The target was a post-transcriptional regulator from Bacillota.

Target sequence: MTKEEIWEMTLPRYLRNDIEAYVKGVEENSSLLDCLWGEVYGSINSALYSYVISDEQARFLRKKYLGINLEDDEHVD

Starting binder sequence: SKEEDEAFRQAIAEVVRIVESGEKTAEELAKILLSRFGSVFAQSEELKAELKKQLEFAKAAGGDPRIVRIAFKIVLGKVVDAFLALKRQQ

Predicted complex (target, then binder):
């Protein structure tokens, strides 16, 4: 198993559910996309600060699912 | 303090469980948040406004448990942001 596969298997159920709901919402072009995005964001924060996931896991999930790139380099010419 | 940080972390974990249970109305959840995170709410007008906004969203949805959960997950995430911002000012 990859590191990411292990991480996603060990996520708290509520966070996995919120991610799945957002992914499905994107696929279906849901009218609730902004709210579903916010729910995932809130659940990542909650999991991080209750010791359920690490900083590295939070950065990974934010980048993968929410498109948050804190250190994204500009494309070279 | 270390004691305040630990109390905050425990309160976050407890409130997540309560939100996920589906047992509380939006009004009951708002009271729980204000009780558990009162000092954070007292120091952040933005967080107060967010709570009001999400209560209105949940009310407009007729208290649909799915919408209530979504709304309060959003607020809880913002509670964390506000707490961290207040810590940086100390």
């Amino acid at each position: 198993m990859t590191k990411e596969e292990i991480w996603e298997m060990t996520l708290p159920r509520y966070l996995r559910n919120d991610i799945e709901a957002y992914v499905k919402g994107v696929e279906e072009n849901s009218s609730l996309l902004d709210c579903l995005w916010g729910e995932v964001y809130g659940s990542i924060n909650s999991a991080l600060y209750s010791y359920v996931i690490s900083d590295e896991q939070a950065r990974f999930l934010r980048k993968k699912y929410l498109g948050i790139n804190l250190e994204d380099d500009e494309h070279v010419d | 303090s270390k004691e305040e940080d630990e109390a905050f972390r425990q309160a976050i974990a407890e409130v997540v469980r309560i939100v996920e249970s589906g047992e509380k109305t939006a009004e009951e959840l708002a009271k729980i948040l204000l009780s558990r995170f009162g000092s954070v709410f007292a120091q952040s007008e933005e967080l107060k406004a967010e709570l009001k906004k999400q209560l209105e969203f949940a009310k407009a949805a007729g208290g649909d448990p799915r919408i209530v959960r979504i709304a309060f997950k959003i607020v809880l995430g913002k509670v964390v942001d506000a707490f961290l911002a207040l810590k940086r000012q100390q």

All structures and binding outcomes described here were computed, not measured in experiments.

## Mutant 1

With p.Ile70Ala and p.Ile74Gln installed, the binder was predicted to be far inferior to its parent, the starting design. Both isoleucines lay on binder helix 4 against target Cys35, with Ile70 also meeting target Glu39 and Ile74 meeting target Gly38. The mutant could not be placed reliably on the target. Shortening one side chain and making the other polar probably disrupted a shared nonpolar patch, and the parent was retained.

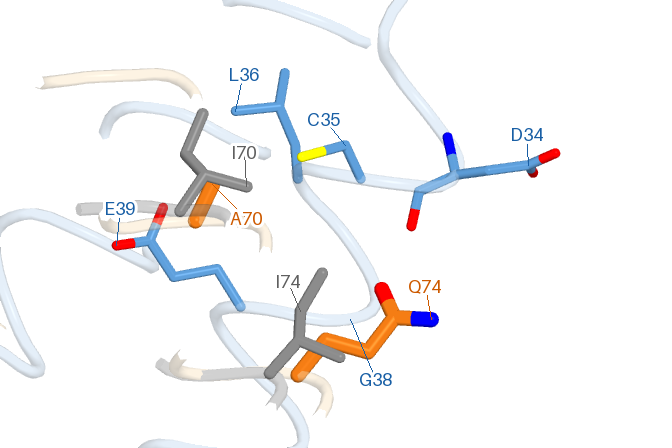
Close-up of p.Ile70Ala and p.Ile74Gln, with old side chains in gray, new ones in orange, and target residues, including Cys35, Gly38 and Glu39, in blue. Dashes in these pictures mark polar contacts in a single prediction; the text counts only contacts that most of the models share.

## Mutant 2

With p.Glu20Tyr and p.Asp81Met in place, modelled engagement of the target was far worse than with the parent. Glu20, on binder helix 1, had rested against target Tyr14, near the like charge of target Asp18. Asp81, on helix 4, had hydrogen-bonded to target Tyr41 and Asn45. No dependable complex emerged, so any relief of repulsion may have been outweighed by the loss of bonds that methionine could not replace.

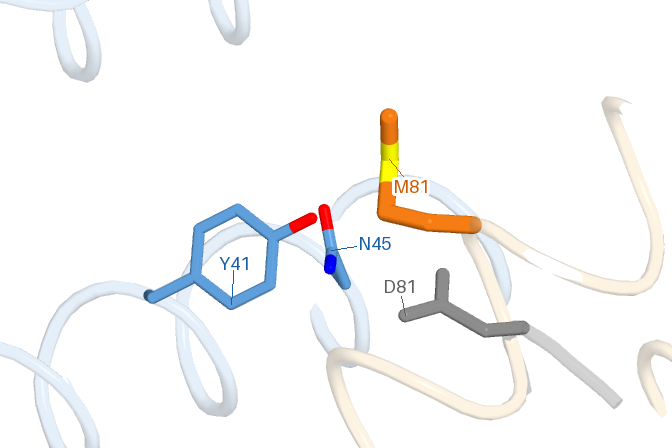
Mutation p.Asp81Met beside target Tyr41 and Asn45.

## Mutant 3

For the mutant carrying p.Glu6Ile, p.Val16Arg and p.Asp81Asn, predicted target affinity was far lower than the parent's. On binder helix 1, Glu6 had made no persistent contact, whereas Val16 had leaned on target Tyr14. Arginine brought a long, charged side chain to that small nonpolar site, and asparagine altered the group bonding to target Tyr41 and Asn45. Either could have contributed, but the mutant's binding mode was uncertain.

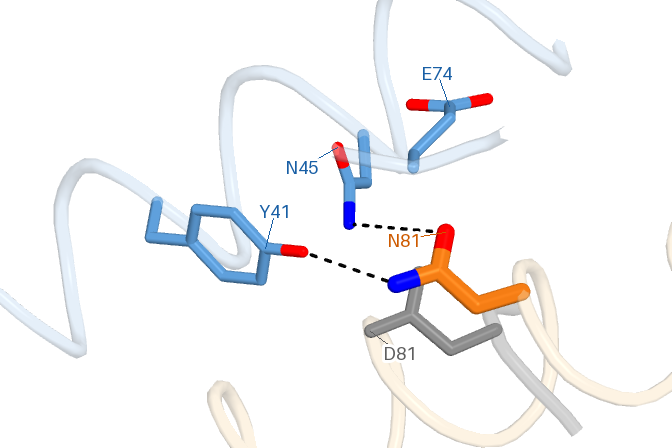
Mutation p.Asp81Asn with target Tyr41, Asn45 and Glu74.

## Mutant 4

Once p.Glu20Asp and p.Ile70Val were installed, the design was expected to be a far poorer binder than the parent. Each mutation preserved side-chain chemistry while removing one carbon, yet no trustworthy arrangement of the two chains was found. Reach may therefore have mattered, either from binder position 20 to target Tyr14 or from position 70 to target Cys35 and Glu39.

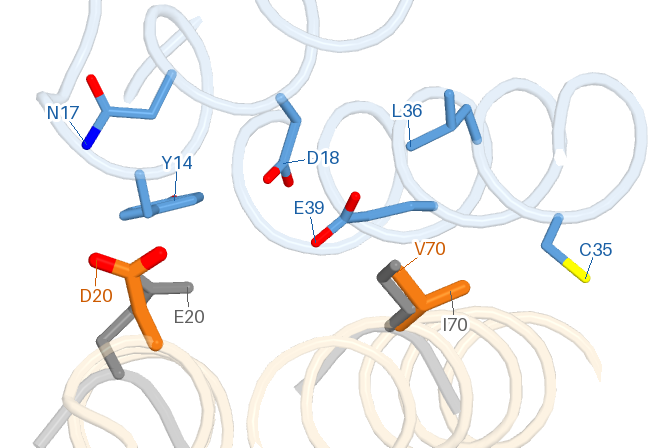
Mutations p.Glu20Asp and p.Ile70Val with target Tyr14, Asp18, Cys35 and Glu39.

## Mutant 5

With p.Ala13Asn and p.Arg69Tyr in place, the target was predicted to be engaged far less well than by the parent. Ala13, on binder helix 1, had only grazed target Ser50, while Arg69, on helix 4, had formed a salt bridge with target Glu39. The mutant's placement was unresolved. A bulky phenol ring may have suited this acidic site poorly, or asparagine may have crowded the space beside helix 1.

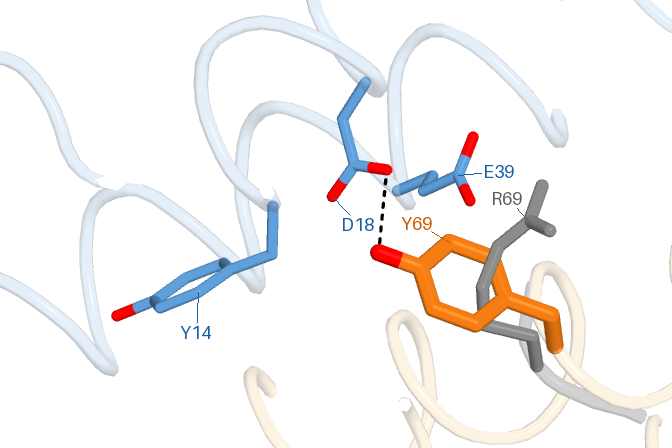
Mutation p.Arg69Tyr near target Tyr14, Asp18 and Glu39.

## Mutant 6

The combination of p.Ile12His, p.Ile70Lys and p.Ile74Leu gave a computed affinity far below the parent's. Ile12, on binder helix 1, had contacted target Ser46, and the other two isoleucines had covered target Cys35. No credible bound structure was obtained. Histidine and lysine put polar groups where hydrocarbon had packed, a plausible cost, although the altered branching at position 74 could also have contributed.

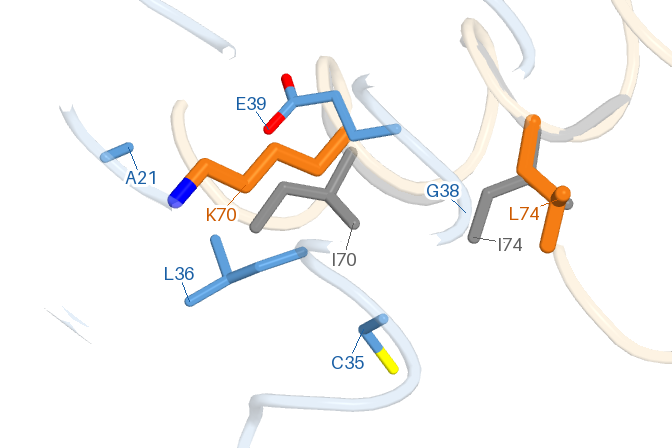
Mutations p.Ile70Lys and p.Ile74Leu, overlaid on the parent's pose, with target Cys35, Leu36, Gly38 and Glu39.

## Mutant 7

With p.Glu20Lys and p.Ile74Pro installed, a far weaker binder than the parent was predicted. Lysine might have complemented target Asp18, but the modelled complex was too uncertain to show such a pairing. Proline lacks the backbone NH needed for helical hydrogen bonding, so it may have distorted binder helix 4 as well as removing the isoleucine that met target Cys35 and Gly38.

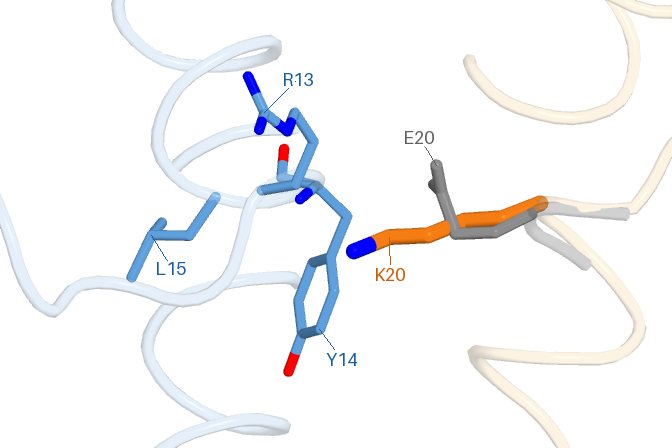
Mutation p.Glu20Lys, superimposed on the parent's pose, with target Arg13, Tyr14 and Leu15.

## Mutant 8

With p.Ile70Val, p.Lys73Glu and p.Asp81Asn in place, predicted engagement fell far short of the parent's. Lys73, on binder helix 4, had formed a salt bridge with target Asp18, lain along target Glu39 and hydrogen-bonded to target Ser43. The mutant had no well-defined position on the target. A glutamate between two acidic residues would probably be repelled, but the other two mutations had each appeared in poorly performing mutants, so the charge reversal could not be blamed alone.

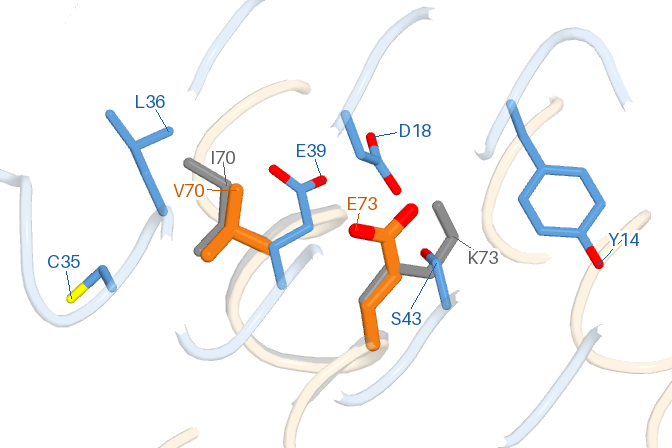
Mutations p.Lys73Glu and p.Ile70Val, laid onto the parent's pose, with target Asp18, Cys35, Glu39 and Ser43.

## Mutant 9

For p.Phe57Gln with p.Ile74Leu, expected affinity was far lower than for the parent. Phe57 had reached from binder helix 3 to join Ile74 against target Cys35. The mutant yielded no reliable interface. Glutamine removed an aromatic surface, and leucine kept the nonpolar character but changed its shape, suggesting that this patch depended on hydrophobic cover, a close fit, or both. The starting design remained the parent.

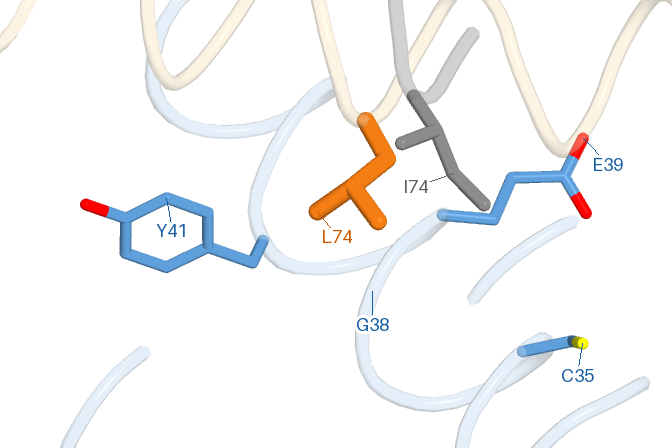
Mutation p.Ile74Leu among target Cys35, Gly38, Glu39 and Tyr41.

## Mutant 10

With p.Leu34Glu, p.Val79Ile and p.Phe83Tyr installed, the binder was predicted to be superior to the parent. Position 34 lay on binder helix 2, and positions 79 and 83 on helix 4. None touched the target consistently before or after mutation, so the contacts did not explain the gain. An indirect effect on the binder's own helices was possible. All three mutations were carried forward in the new parent.

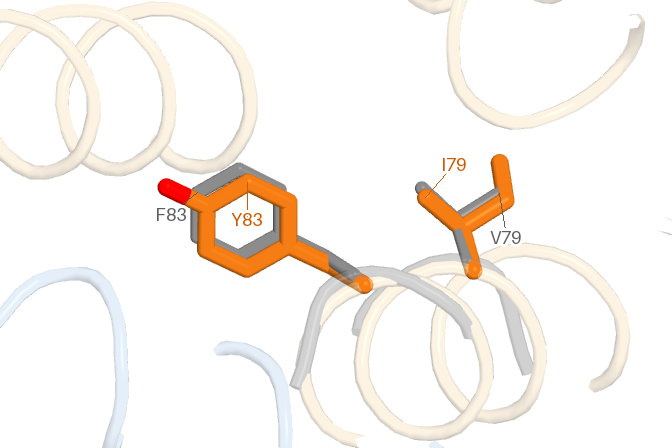
Mutations p.Val79Ile and p.Phe83Tyr, with no target residue near enough to be drawn.

## Mutant 11

With p.Arg9Lys, p.Ile67His and p.Arg88Pro in place, the target was modelled as far less well engaged than by the parent. Arg9, on binder helix 1, had lain against target Tyr49 and Tyr51. On helix 4, Ile67 had just brushed target Leu32, and Arg88 had lacked a lasting contact. The mutant could not be positioned with confidence. Histidine or proline may have disturbed helix 4, although an effect of lysine was not excluded.

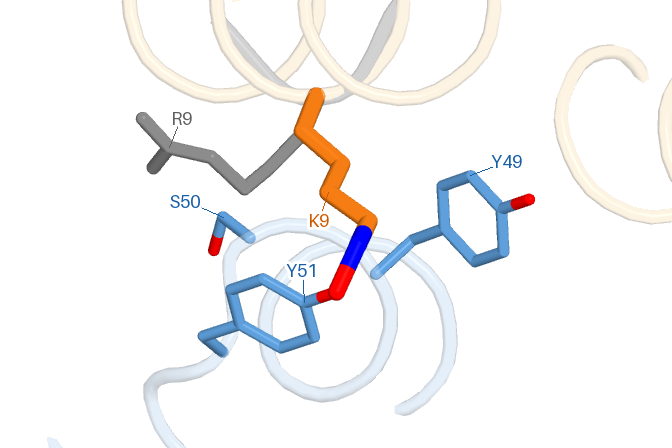
Mutation p.Arg9Lys beside target Tyr49, Ser50 and Tyr51.

## Mutant 12

The pairing of p.Glu20Lys and p.Asp81His gave far lower predicted affinity than the parent. Its bound geometry was undetermined, and a positive charge near target Asp18 again brought no evident rescue. Histidine may have been unable to reproduce the compact hydrogen bonding of binder Asp81 to target Tyr41 and Asn45. This agreed with the methionine and asparagine mutants, although none changed position 81 alone.

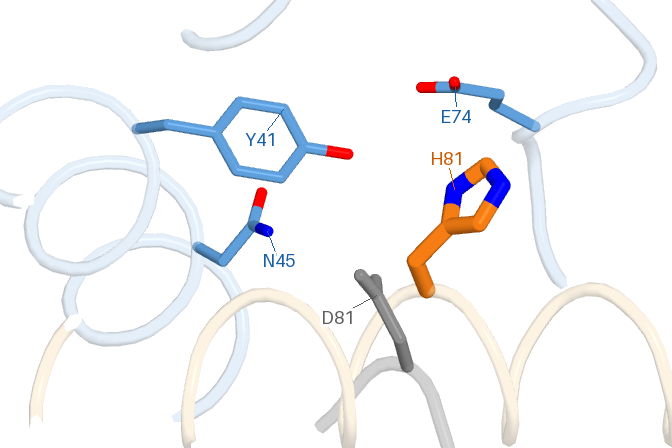
Mutation p.Asp81His near target Tyr41, Asn45 and Glu74.

## Mutant 13

Once p.Val16Trp and p.Gly77His were installed, the binder was computed to be far inferior to the parent. Gly77, on binder helix 4, had approached closely enough for a backbone hydrogen bond with target Asn45. No convincing complex was obtained. Histidine probably could not fit where there had been no side chain, and tryptophan may have overfilled the site beside target Tyr14.

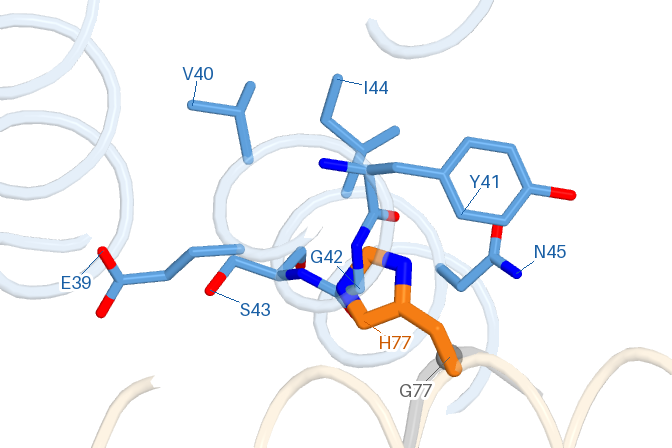
Mutation p.Gly77His, overlaid on the parent's pose, with target Tyr41, Gly42, Ser43 and Asn45.

## Mutant 14

With p.Lys48Ala and p.Arg69His in place, the target was predicted to be engaged far better than by the parent. Position 48, on binder helix 3, had no regular target contact in either form. His69 replaced the salt bridge to target Glu39 with a hydrogen bond and direct packing on that residue, and binder Ile70 gained contact with target Leu36. The compact imidazole may have allowed a closer fit than arginine or tyrosine, although its effect was not separated from that of Ala48. Both mutations passed into the new parent.

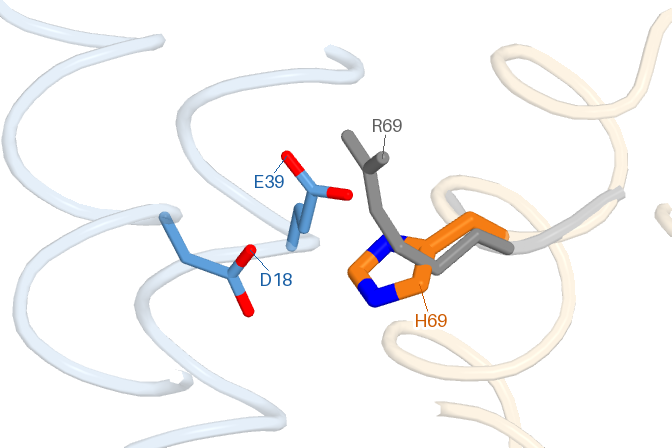
Mutation p.Arg69His with target Asp18 and Glu39.

## Mutant 15

For p.Val16Trp with p.Val80Thr, modelled affinity was far below the parent's. Val80, on binder helix 4, had nestled against target Asn45 and Tyr49, and threonine exchanged one of its methyl groups for a hydroxyl. The resulting interface was ill-defined. Burying that hydroxyl may have been costly, but the large tryptophan facing target Tyr14 was an equally plausible cause.

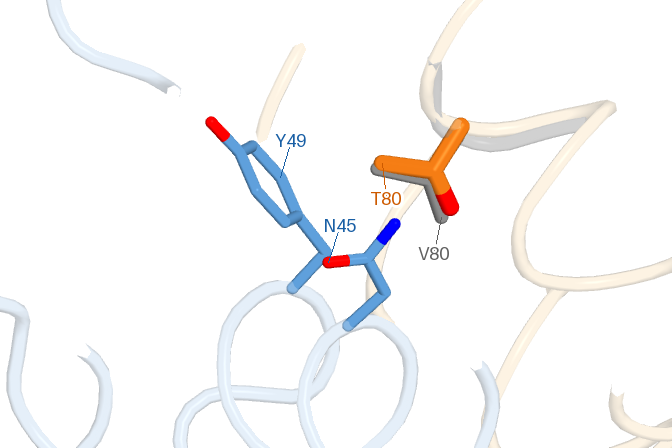
Mutation p.Val80Thr, superimposed on the parent's pose, with target Asn45 and Tyr49.

## Mutant 16

With p.Ile74His, p.Gly77Ala and p.Arg88Tyr installed, the design was expected to bind far more weakly than the parent. Binder Arg88 had only skimmed target Val76, whereas Ile74 had met target Cys35 and Gly38, and Gly77 had bonded to target Asn45. No secure placement was found. A polar ring at position 74, or even an added methyl at position 77, could have held helix 4 away from the target.

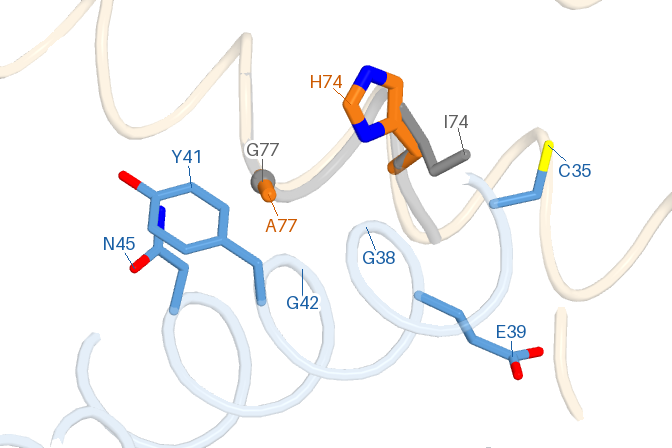
Mutations p.Ile74His and p.Gly77Ala, laid onto the parent's pose, with target Cys35, Gly38, Gly42 and Asn45.

## Mutant 17

With p.Ile12His, p.Phe57Ser and p.Leu84Asp in place, computed engagement was far worse than with the parent. Leu84, on binder helix 4, had contacted target Tyr49 and Glu74, so aspartate probably brought two negative charges together. The other mutations removed nonpolar side chains from beside target Ser46 and Cys35. The mutant's orientation remained uncertain, and these possible costs could not be separated.

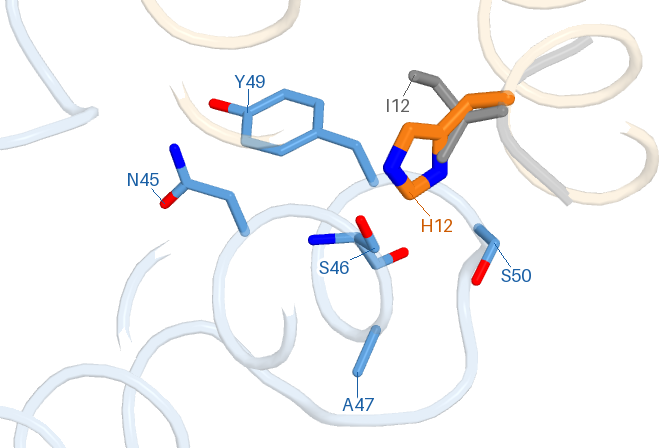
Mutation p.Ile12His, overlaid on the parent's pose, with target Ser46, Tyr49 and Ser50.

## Mutant 18

For the mutant carrying p.Arg9Pro and p.Leu84Arg, predicted affinity was higher than the parent's. Binder Pro9 still lay against target Tyr51, but lost the hydrogen bond to it and the contact with target Tyr49. Binder Arg84 kept the packing on target Glu74, added a salt bridge to it and hydrogen-bonded to target Tyr49, despite the nearby positive charge of target Arg62. Binder Ile12 and Tyr83 also gained contacts with target Ser50 and Tyr49, respectively. These additions plausibly outweighed the losses at position 9, although neither mutation was tested alone. Both were kept.

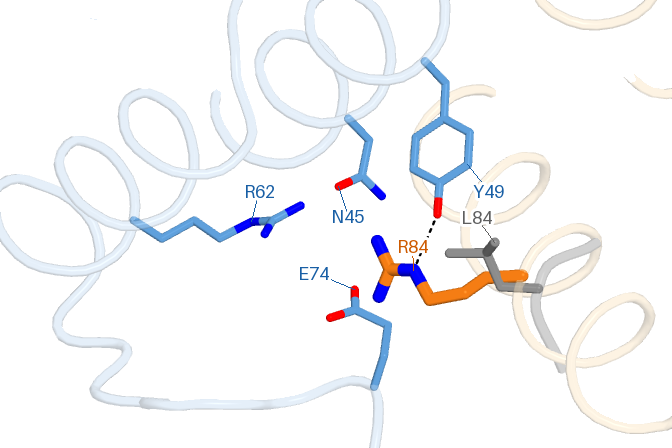
Mutation p.Leu84Arg among target Asn45, Tyr49, Arg62 and Glu74.

## Resulting design and target preferences

Mutant 18 was the best design overall, with predicted binding far better than that of the starting design. It carried p.Arg9Pro, p.Leu34Glu, p.Lys48Ala, p.Arg69His, p.Val79Ile, p.Phe83Tyr and p.Leu84Arg.

Final binder sequence: SKEEDEAFPQAIAEVVRIVESGEKTAEELAKILESRFGSVFAQSEELAAELKKQLEFAKAAGGDPRIVHIAFKIVLGKIVDAYRALKRQQ

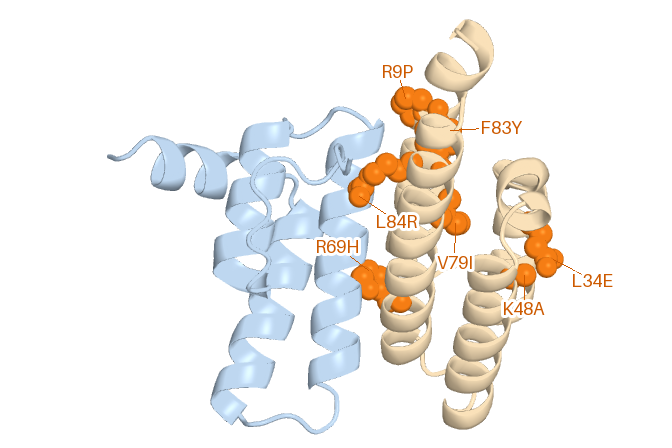
The whole final complex, with the target in pale blue, the binder in pale orange and side chains differing from the start as orange spheres.

The final interface was modelled with confidence and rested mainly on binder helix 4, supported by helix 1 and by Phe57 of helix 3. It also included binder Phe8 against target Tyr49, a salt bridge from binder Arg66 to target Glu39, and a hydrogen bond from binder Arg88 to the backbone of target Glu74. Because every mutant combined mutations, preferences at single positions remained inferences.

The predictions favored nonpolar cover of target Cys35 by binder Phe57, Ile70 and Ile74, aliphatic side chains at binder positions 12, 16 and 80, and glycine at the close approach of position 77. They also favored matched polar partners: binder Lys73 for target Asp18 and Ser43, His69 for target Glu39, Asp81 for target Tyr41 and Asn45, and Arg84 for target Glu74 and Tyr49. They disfavored combinations that shortened or reshaped the side chains around target Cys35 or made them polar, enlarged binder positions 16 or 77, replaced binder Glu20 or Asp81, put an acid at binder positions 73 or 84, or introduced proline into helix 4.